The starting design was a nanobody seated against strands and neighbouring loops and helices of a PaaI family thioesterase from Evansella. All structures and binding effects were computed, and none was measured experimentally.

Target sequence: MNQTFKANELVTVVTENRKPPNCDITLNIQPVKAENGIAEAVWQVDEKFINGVGVAMGGYVASAADITMAYAVSSLLESSESFFSINLQTTFHKPVAVGEAVVEAKVEKKGRKVAYLIAEVKQNGKLAATVHSSVMIINNEE

Starting nanobody: QVQLQESGGGLVQAGGSLRLSCAASGSISSVNTMGWYRQAPGKQREFVAISFGENINYAGSVKGRFTISRDNAKNTVYLQMNSLEPEDTAVYYCNVFVLGNRYWGQGTQVTVSA

Predicted starting complex, target first:
């Protein structure tokens, strides 16, 4: 049975060691910080994520950032709020190889209806990808 | 503040077993992630096994041979290493995250002779 979270409670994966969503497990993403609009995750890039030319598929790189950005926005939500992605835009700077990568995400700006998120994927101290996303904020009590 | 104490390393013949322990002290009741990394001479430190929440992940090279476990009452993480191979020779480091901060143990040497 899949567990679901209220959007503002996703951060409890970090703060209370709750079981993460299935997508985190599938992608080997370990969120380690989620507070004040900032999130950090460690991504253990396994051979299963490697494409036919020997580097991580770009969609998995974008997904690692997307997951981490969800934790960042969750840390700023009221209990009555939820969110949905409007877009996800990725610029690839360097390939990602098997091994540990670090994903850092932050809420750049949060308005009442829209929030802007950024994330960076780094591996071996080098910036591999920059990701931008806008999300719609839904208030269930309005 | 978190302090980590590793133990259990040593010399073992190929095919043998060792069990590593890492005891954490300080404010660790909210520890998100505990795990093991290793570093062979002249190589970068690499991931071995990690426990975050109730979920466990292993490096492909150790799956089926190594088992990570935790004893939350003792704030201790273990690594049971079976079917050891010379390629497993390295300094093994305990790693934890507390409130977004990464902490490392001092390391324990594991040497696997042919």
């Amino acid at each position: 049975m899949n567990q679901t979270f209220k959007a503002n409670e996703l951060v409890t994966v970090v703060t209370e060691n709750r079981k993460p969503p299935n997508c985190d497990i599938t992608l080997n993403i370990q969120p380690v910080k989620a507070e004040n609009g900032i999130a950090e995750a460690v991504w253990q890039v396994d051979e299963k994520f490697i494409n036919g030319v020997g580097v991580a598929m770009g969609g998995y790189v974008a997904s690692a950032a997307d997951i981490t950005m969800a934790y960042a926005v969750s840390s700023l939500l009221e209990s009555s709020e939820s969110f949905f992605s409007i877009n996800l835009q990725t610029t690839f700077h360097k390939p990602v190889a098997v091994g540990e990568a670090v994903v850092e995400a932050k809420v750049e700006k949060k308005g009442r209806k829209v929030a802007y998120l950024i994330a960076e994927v780094k591996q071996n101290g080098k910036l591999a990808a920059t990701v931008h996303s806008s999300v719609m904020i839904i208030n269930n009590e309005e | 503040q978190v302090q980590l104490q590793e133990s259990g390393g040593g010399l073992v013949q190929a095919g043998g077993s060792l069990r590593l322990s890492c005891a954490a002290s300080g404010s660790i009741s909210s520890v998100n992630t505990m795990g093991w990394y290793r570093q062979a001479p002249g190589k970068q430190r690499e991931f071995v096994a990690i426990s975050f929440g109730e979920n466990i992940n292993y490096a492909g090279s150790v799956k089926g041979r190594f088992t990570i476990s935790r004893d939350n009452a003792k704030n201790t993480v273990y690594l049971q290493m079976n079917s050891l191979e010379p390629e497993d020779t390295a300094v093994y480091y305990c790693n934890v995250f507390v409130l977004g901060n990464r902490y490392w143990g001092q390391g324990t040497q594991v040497t696997v002779s042919a």

Numbering ran sequentially along each chain, without an antibody scheme. In the nanobody's CDR2, Phe52 lay against target Pro20, Gln30 and Pro31, with binder Asn55 and Asn57 nearby. CDR3 met target Val32, Val42 and Glu100, while the framework reached target Gln44 and Glu100. Each round mutated the template, meaning the best design so far.

## Round 1: p.Arg102Met

The CDR3 mutation p.Arg102Met was predicted to weaken binding greatly. The arginine had formed a salt bridge with target Glu100, which neutral methionine could not replace. That loss was a likely cause, although the variant could not be placed reliably.

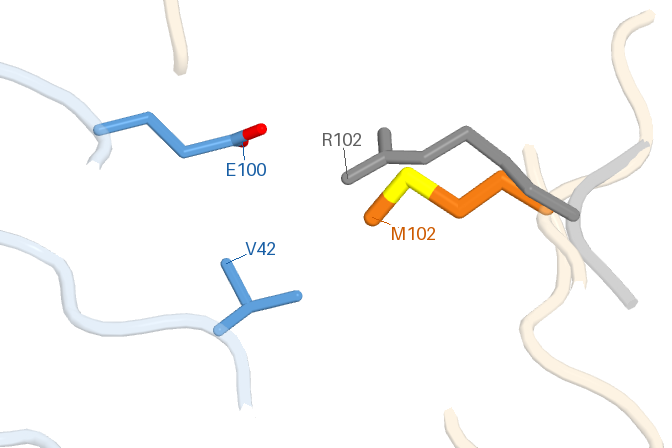
The p.Arg102Met variant is overlaid on the earlier pose, with the old side chain gray, the new one orange, and target Val42 and Glu100 blue. Dashes in these pictures mark polar contacts in a single prediction; the text counts only contacts that most of the models share.

## Round 2: p.Leu99Tyr

Predicted binding was essentially unchanged by p.Leu99Tyr in CDR3, and leucine was retained. Both side chains only grazed target Val32, so the larger ring apparently found nothing more to grip.

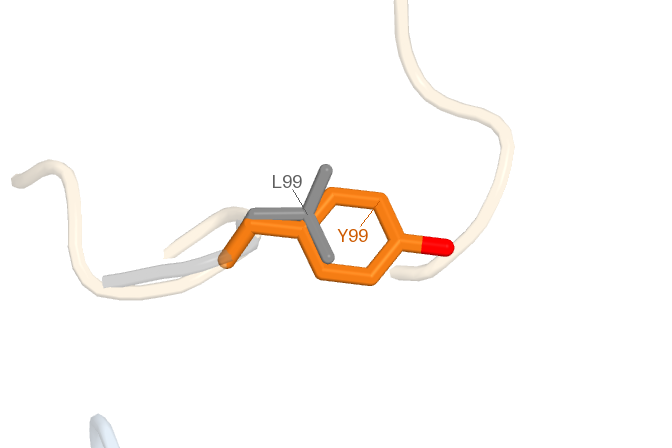
The p.Leu99Tyr site is shown, with no target residue near enough to draw.

## Round 3: p.Asn32Ser and p.Gly53Asp

Together, p.Asn32Ser in CDR1 and p.Gly53Asp in CDR2 had a strongly negative predicted effect. Both original residues had made only glancing contacts, including with target Asn17, and no dependable pose emerged afterward. Aspartate might have crowded the site or restricted the loop, but those faint contacts did not explain the loss.

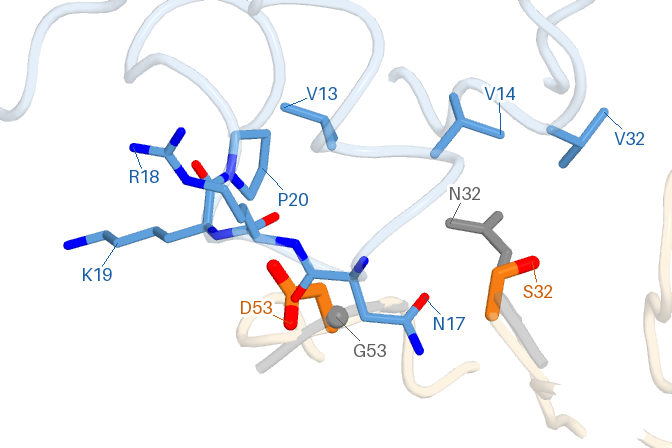
The p.Asn32Ser and p.Gly53Asp variant is overlaid on the earlier pose near target Val14, Asn17 and Lys19.

## Round 4: p.Ile50Leu and p.Arg102Phe

A variant carrying p.Ile50Leu in CDR2 and p.Arg102Phe in CDR3 was predicted to bind far worse. Its placement was uncertain. The isoleucine had merely brushed target Gln30, whereas the arginine had paired with target Glu100. Losing the positive charge was again plausible as a cause, though the two effects were not separated.

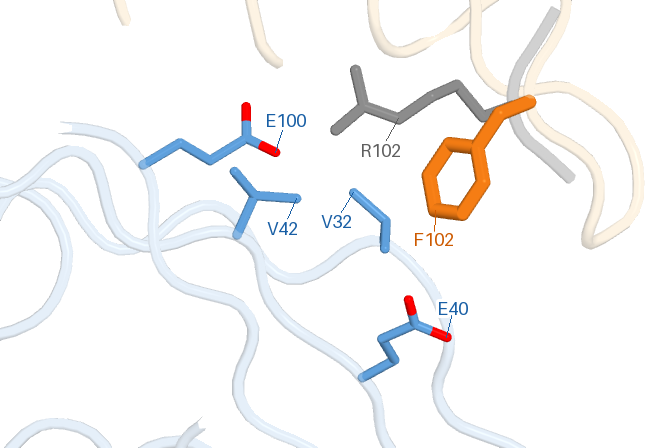
The p.Arg102Phe mutation is overlaid on the earlier pose beside target Glu40, Val42 and Glu100.

## Round 5: p.Asn55Thr

The predicted effect of p.Asn55Thr in CDR2 was neutral, leaving the starting design as the template. Asparagine had rested against target Pro20 and Ile25, and threonine kept only the Ile25 contact. Touching the proline from this position therefore seemed to matter little.

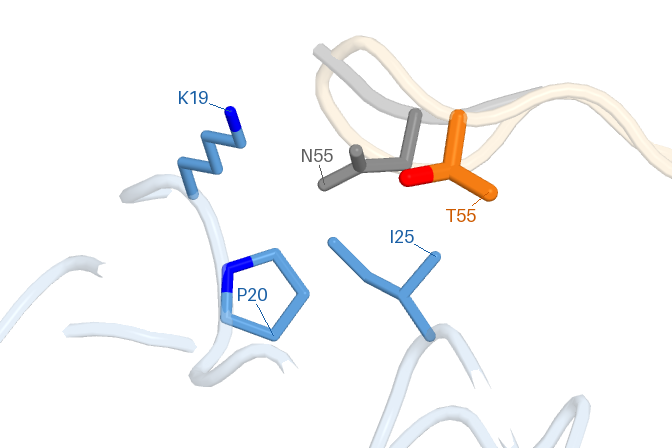
The p.Asn55Thr mutation appears with target Lys19, Pro20 and Ile25.

## Round 6: p.Phe52Gln

In CDR2, p.Phe52Gln was predicted to strengthen binding, and the variant became the template. Glutamine gave up the ring's contact with target Pro20, stayed against target Gln30 and Pro31, and hydrogen-bonded to the Pro31 backbone. An amide could satisfy a backbone carbonyl that phenylalanine could only cover.

Elsewhere, binder Asn32 settled against target Val14 and binder Glu54 formed a salt bridge with target Lys19, while binder Tyr37 lost its hydrogen bond to target Gln44. Part of the benefit may thus have been indirect.

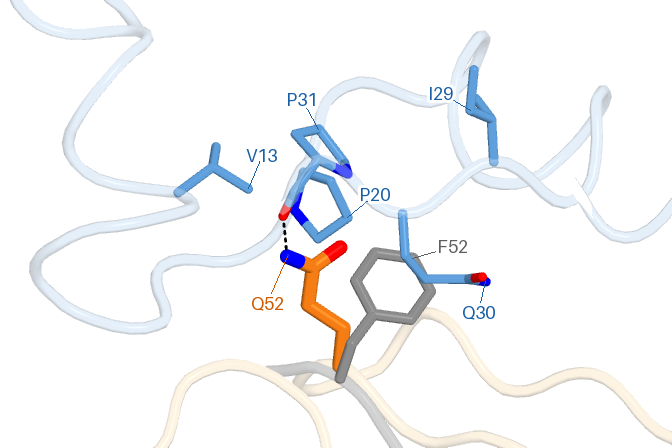
The p.Phe52Gln mutation appears with target Pro20, Gln30 and Pro31.

## Round 7: p.Asn32Ala

Predicted binding was weaker with p.Asn32Ala in CDR1. Alanine touched target Val14 and Asn17 but lacked the amide that had hydrogen-bonded to the Val14 backbone. Target Asn17 also exchanged its hydrogen bond to the backbone of binder Val31 for one to binder Gly53. The new contacts apparently did not repay the losses.

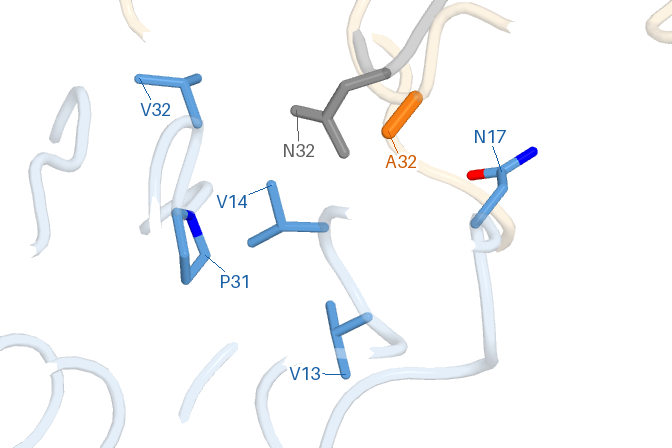
The p.Asn32Ala mutation appears with target Val13, Val14 and Asn17.

## Round 8: p.Phe97Pro

The CDR3 mutation p.Phe97Pro was predicted to diminish binding sharply. Phenylalanine had covered target Val32 and Val42, a hydrophobic patch on the strands, and the variant had no trustworthy pose. Proline probably left the patch uncovered and may also have distorted the binder's backbone.

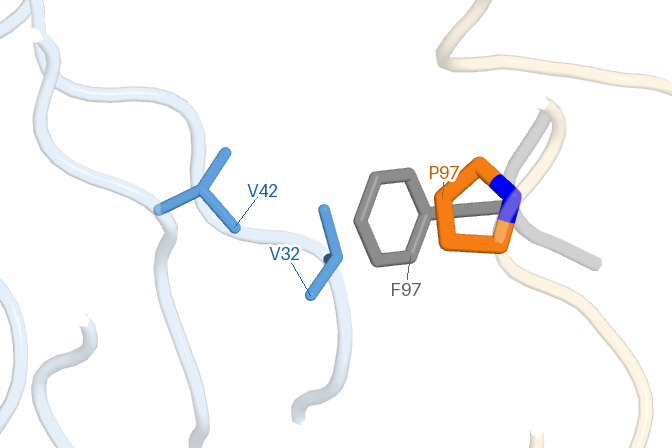
The p.Phe97Pro variant is overlaid on the earlier pose beside target Val32 and Val42.

## Round 9: p.Thr33Ile and p.Gly100Leu

Combining p.Thr33Ile in CDR1 with p.Gly100Leu in CDR3 made predicted binding much weaker. Threonine had lightly touched target Gln30, Pro31 and Val32, while glycine had shared a main-chain hydrogen bond with target Val32. The new complex could not be modelled with confidence. Leucine might have obstructed that close backbone approach, but neither mutation was tested alone.

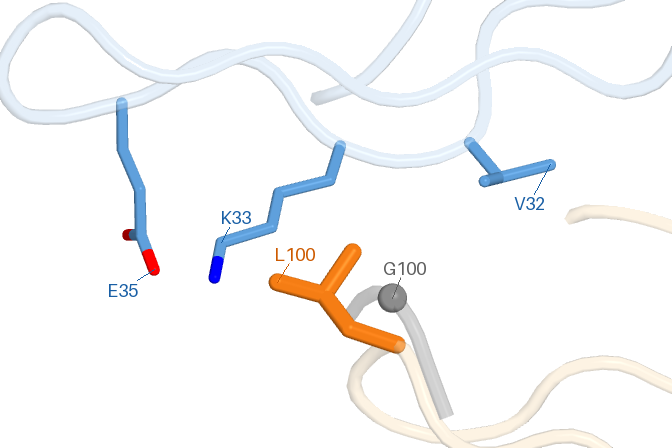
The p.Gly100Leu mutation appears with target Val32, Lys33 and Glu35.

## Round 10: p.Ser30Leu and p.Asn57Ser

The pairing of p.Ser30Leu in CDR1 and p.Asn57Ser in CDR2 was predicted to boost binding, and both entered the template. Where serine had scarcely reached target Thr15, the longer leucine lay along target Thr15, Glu16 and Asn17 at the end of a helix.

Binder Ser57 stayed against target Asn28, traded asparagine's hydrogen bond there for one to target Gln30, and touched target Gln44. Binder Thr33 and Ile50 gained packing against target Gln30 and Gln44, respectively, although binder Asn32 lost its packing against target Val14. Wider coverage by CDR1, a closer fit of CDR2, or both could have been responsible.

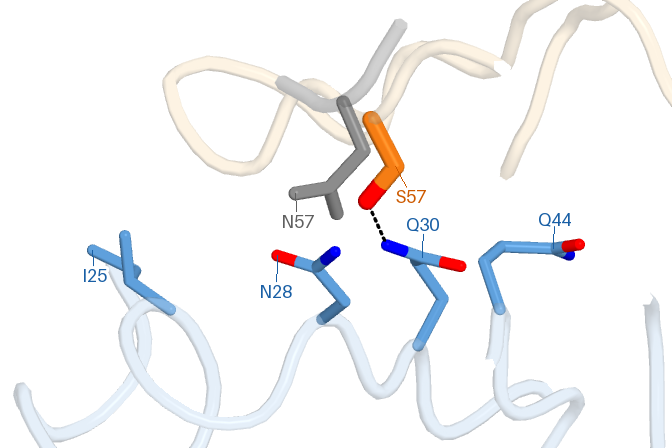
The p.Asn57Ser mutation appears with target Asn28, Gln30 and Gln44.

## Round 11: p.Ser57His and p.Arg102Glu

With p.Ser57His and p.Arg102Glu, the nanobody was predicted to bind far worse. No convincing arrangement was found. Glutamate would have put a like charge opposite target Glu100, the arginine's former partner, and histidine may have crowded serine's place among target Asn28, Gln30 and Gln44. Either could have contributed.

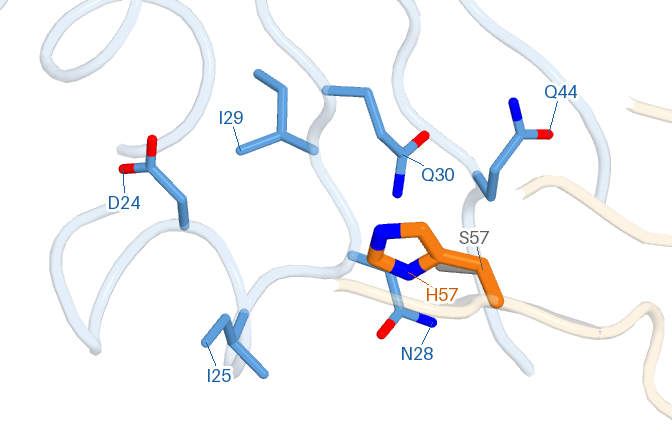
The p.Ser57His mutation is overlaid on the earlier pose near target Asn28, Gln30 and Gln44.

## Round 12: p.Ser57Tyr

On its own, p.Ser57Tyr had a large negative predicted effect. Tyrosine leaned on target Asn28 and Gln30 but lost serine's hydrogen bond to the latter and its contact with target Gln44. Binder Thr33 also lost its packing against target Gln30, binder Glu54 its salt bridge to target Lys19, and binder Asn55 its hydrogen bond to the target Ile29 backbone. The bulky ring appeared to unsettle the surrounding interface.

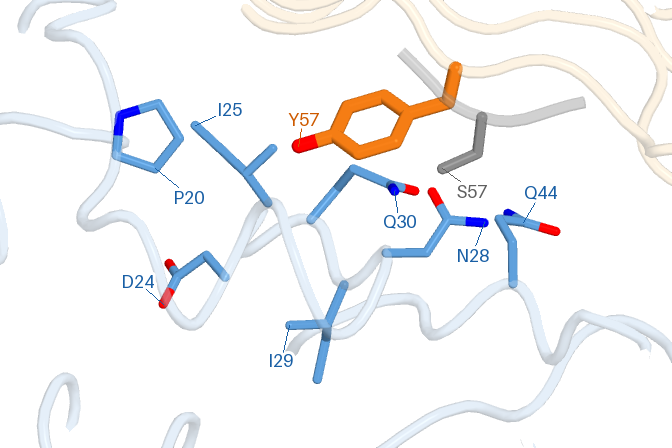
The p.Ser57Tyr mutation appears with target Asn28, Ile29, Gln30 and Gln44.

## Round 13: p.Asn32Gln and p.Ile50Gln

Introducing p.Asn32Gln and p.Ile50Gln was predicted to weaken binding. Binder Gln32 touched target Val14 without asparagine's bond to its backbone. Binder Gln50 kept isoleucine's contacts with target Gln30 and Gln44 and hydrogen-bonded to both, but binder Asn55 and Ser57 lost their side-chain bonds to target Gln30. Despite further new bonds nearby, the added amide may have competed with an established network. Neither mutation could be singled out.

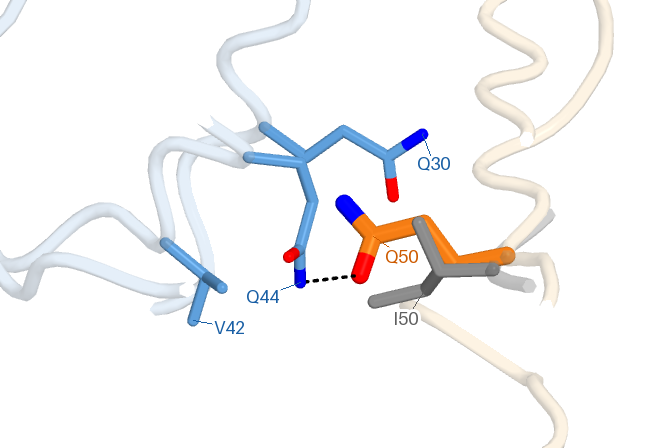
The p.Ile50Gln mutation appears with target Gln30, Val42 and Gln44.

## Round 14: p.Gln52Phe and p.Asn55Asp

Predicted binding was far weaker when the reversion p.Gln52Phe accompanied p.Asn55Asp. The pose shifted, bringing phenylalanine against target Ile25 and Asn28 and aspartate into a salt bridge with target Lys19. The old amides' hydrogen bonds to target Ile29, Gln30 and Pro31 disappeared, and binder Leu30 left its patch. This agreed with the earlier preference for binder Gln52, though aspartate may have shared the blame.

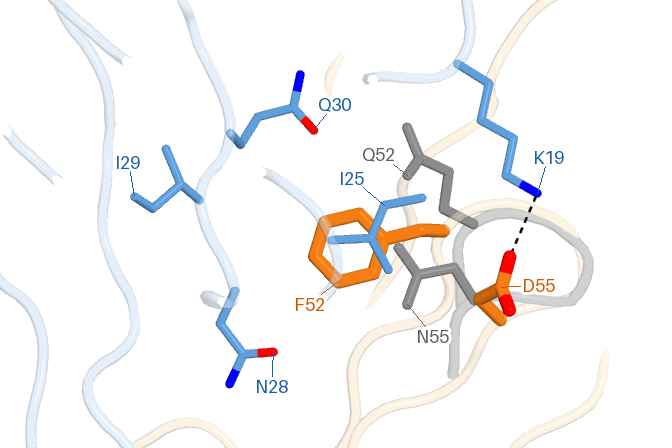
The p.Gln52Phe and p.Asn55Asp mutations appear near target Lys19, Ile25 and Asn28, with the old binder overlaid on the new pose.

## Round 15: p.Phe97Leu

The CDR3 mutation p.Phe97Leu was predicted to diminish binding severely. As with proline, no reliable pose was obtained. Because leucine was also nonpolar, the patch at target Val32 and Val42 seemed to need the size or flat shape of the ring as well.

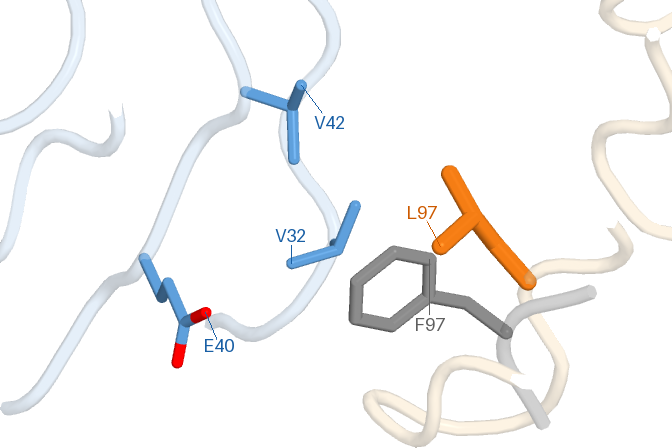
The p.Phe97Leu variant is overlaid on the earlier pose beside target Val32, Glu40 and Val42.

## What the predictions favored

The best design was the template from round 10, carrying p.Ser30Leu, p.Phe52Gln and p.Asn57Ser. It was predicted to bind far better than the start, with a confidently modelled interface.

Final nanobody: QVQLQESGGGLVQAGGSLRLSCAASGSISLVNTMGWYRQAPGKQREFVAISQGENISYAGSVKGRFTISRDNAKNTVYLQMNSLEPEDTAVYYCNVFVLGNRYWGQGTQVTVSA

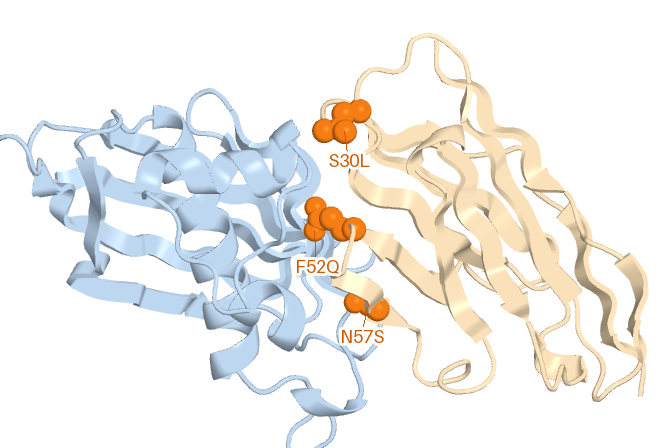
The final complex shows the target in pale blue, the binder in pale orange, and the side chains changed from the start as orange spheres.

In CDR3, the predictions favored aromatic Phe97 over the target's valines and positively charged Arg102 opposite target Glu100. Binder Gly100 probably suited the backbone contact with target Val32, though it was changed only in a pair. Framework Tyr37, Phe47 and Lys63 met target Glu100, Gln44 and Asp46, respectively, but were never varied.

In the other loops, the predictions favored amides that reached the target backbone, notably binder Asn32 and Gln52. Binder Asn55 made such a bond too, although threonine had been tolerated there in the starting design. A nonpolar Leu30 and a small, polar Ser57 were favored as a pair on the binder. The changes to avoid were loss of the CDR3 ring or positive charge, bulk at binder position 57 and, less certainly, new polar groups that displaced existing hydrogen bonds around target Gln30.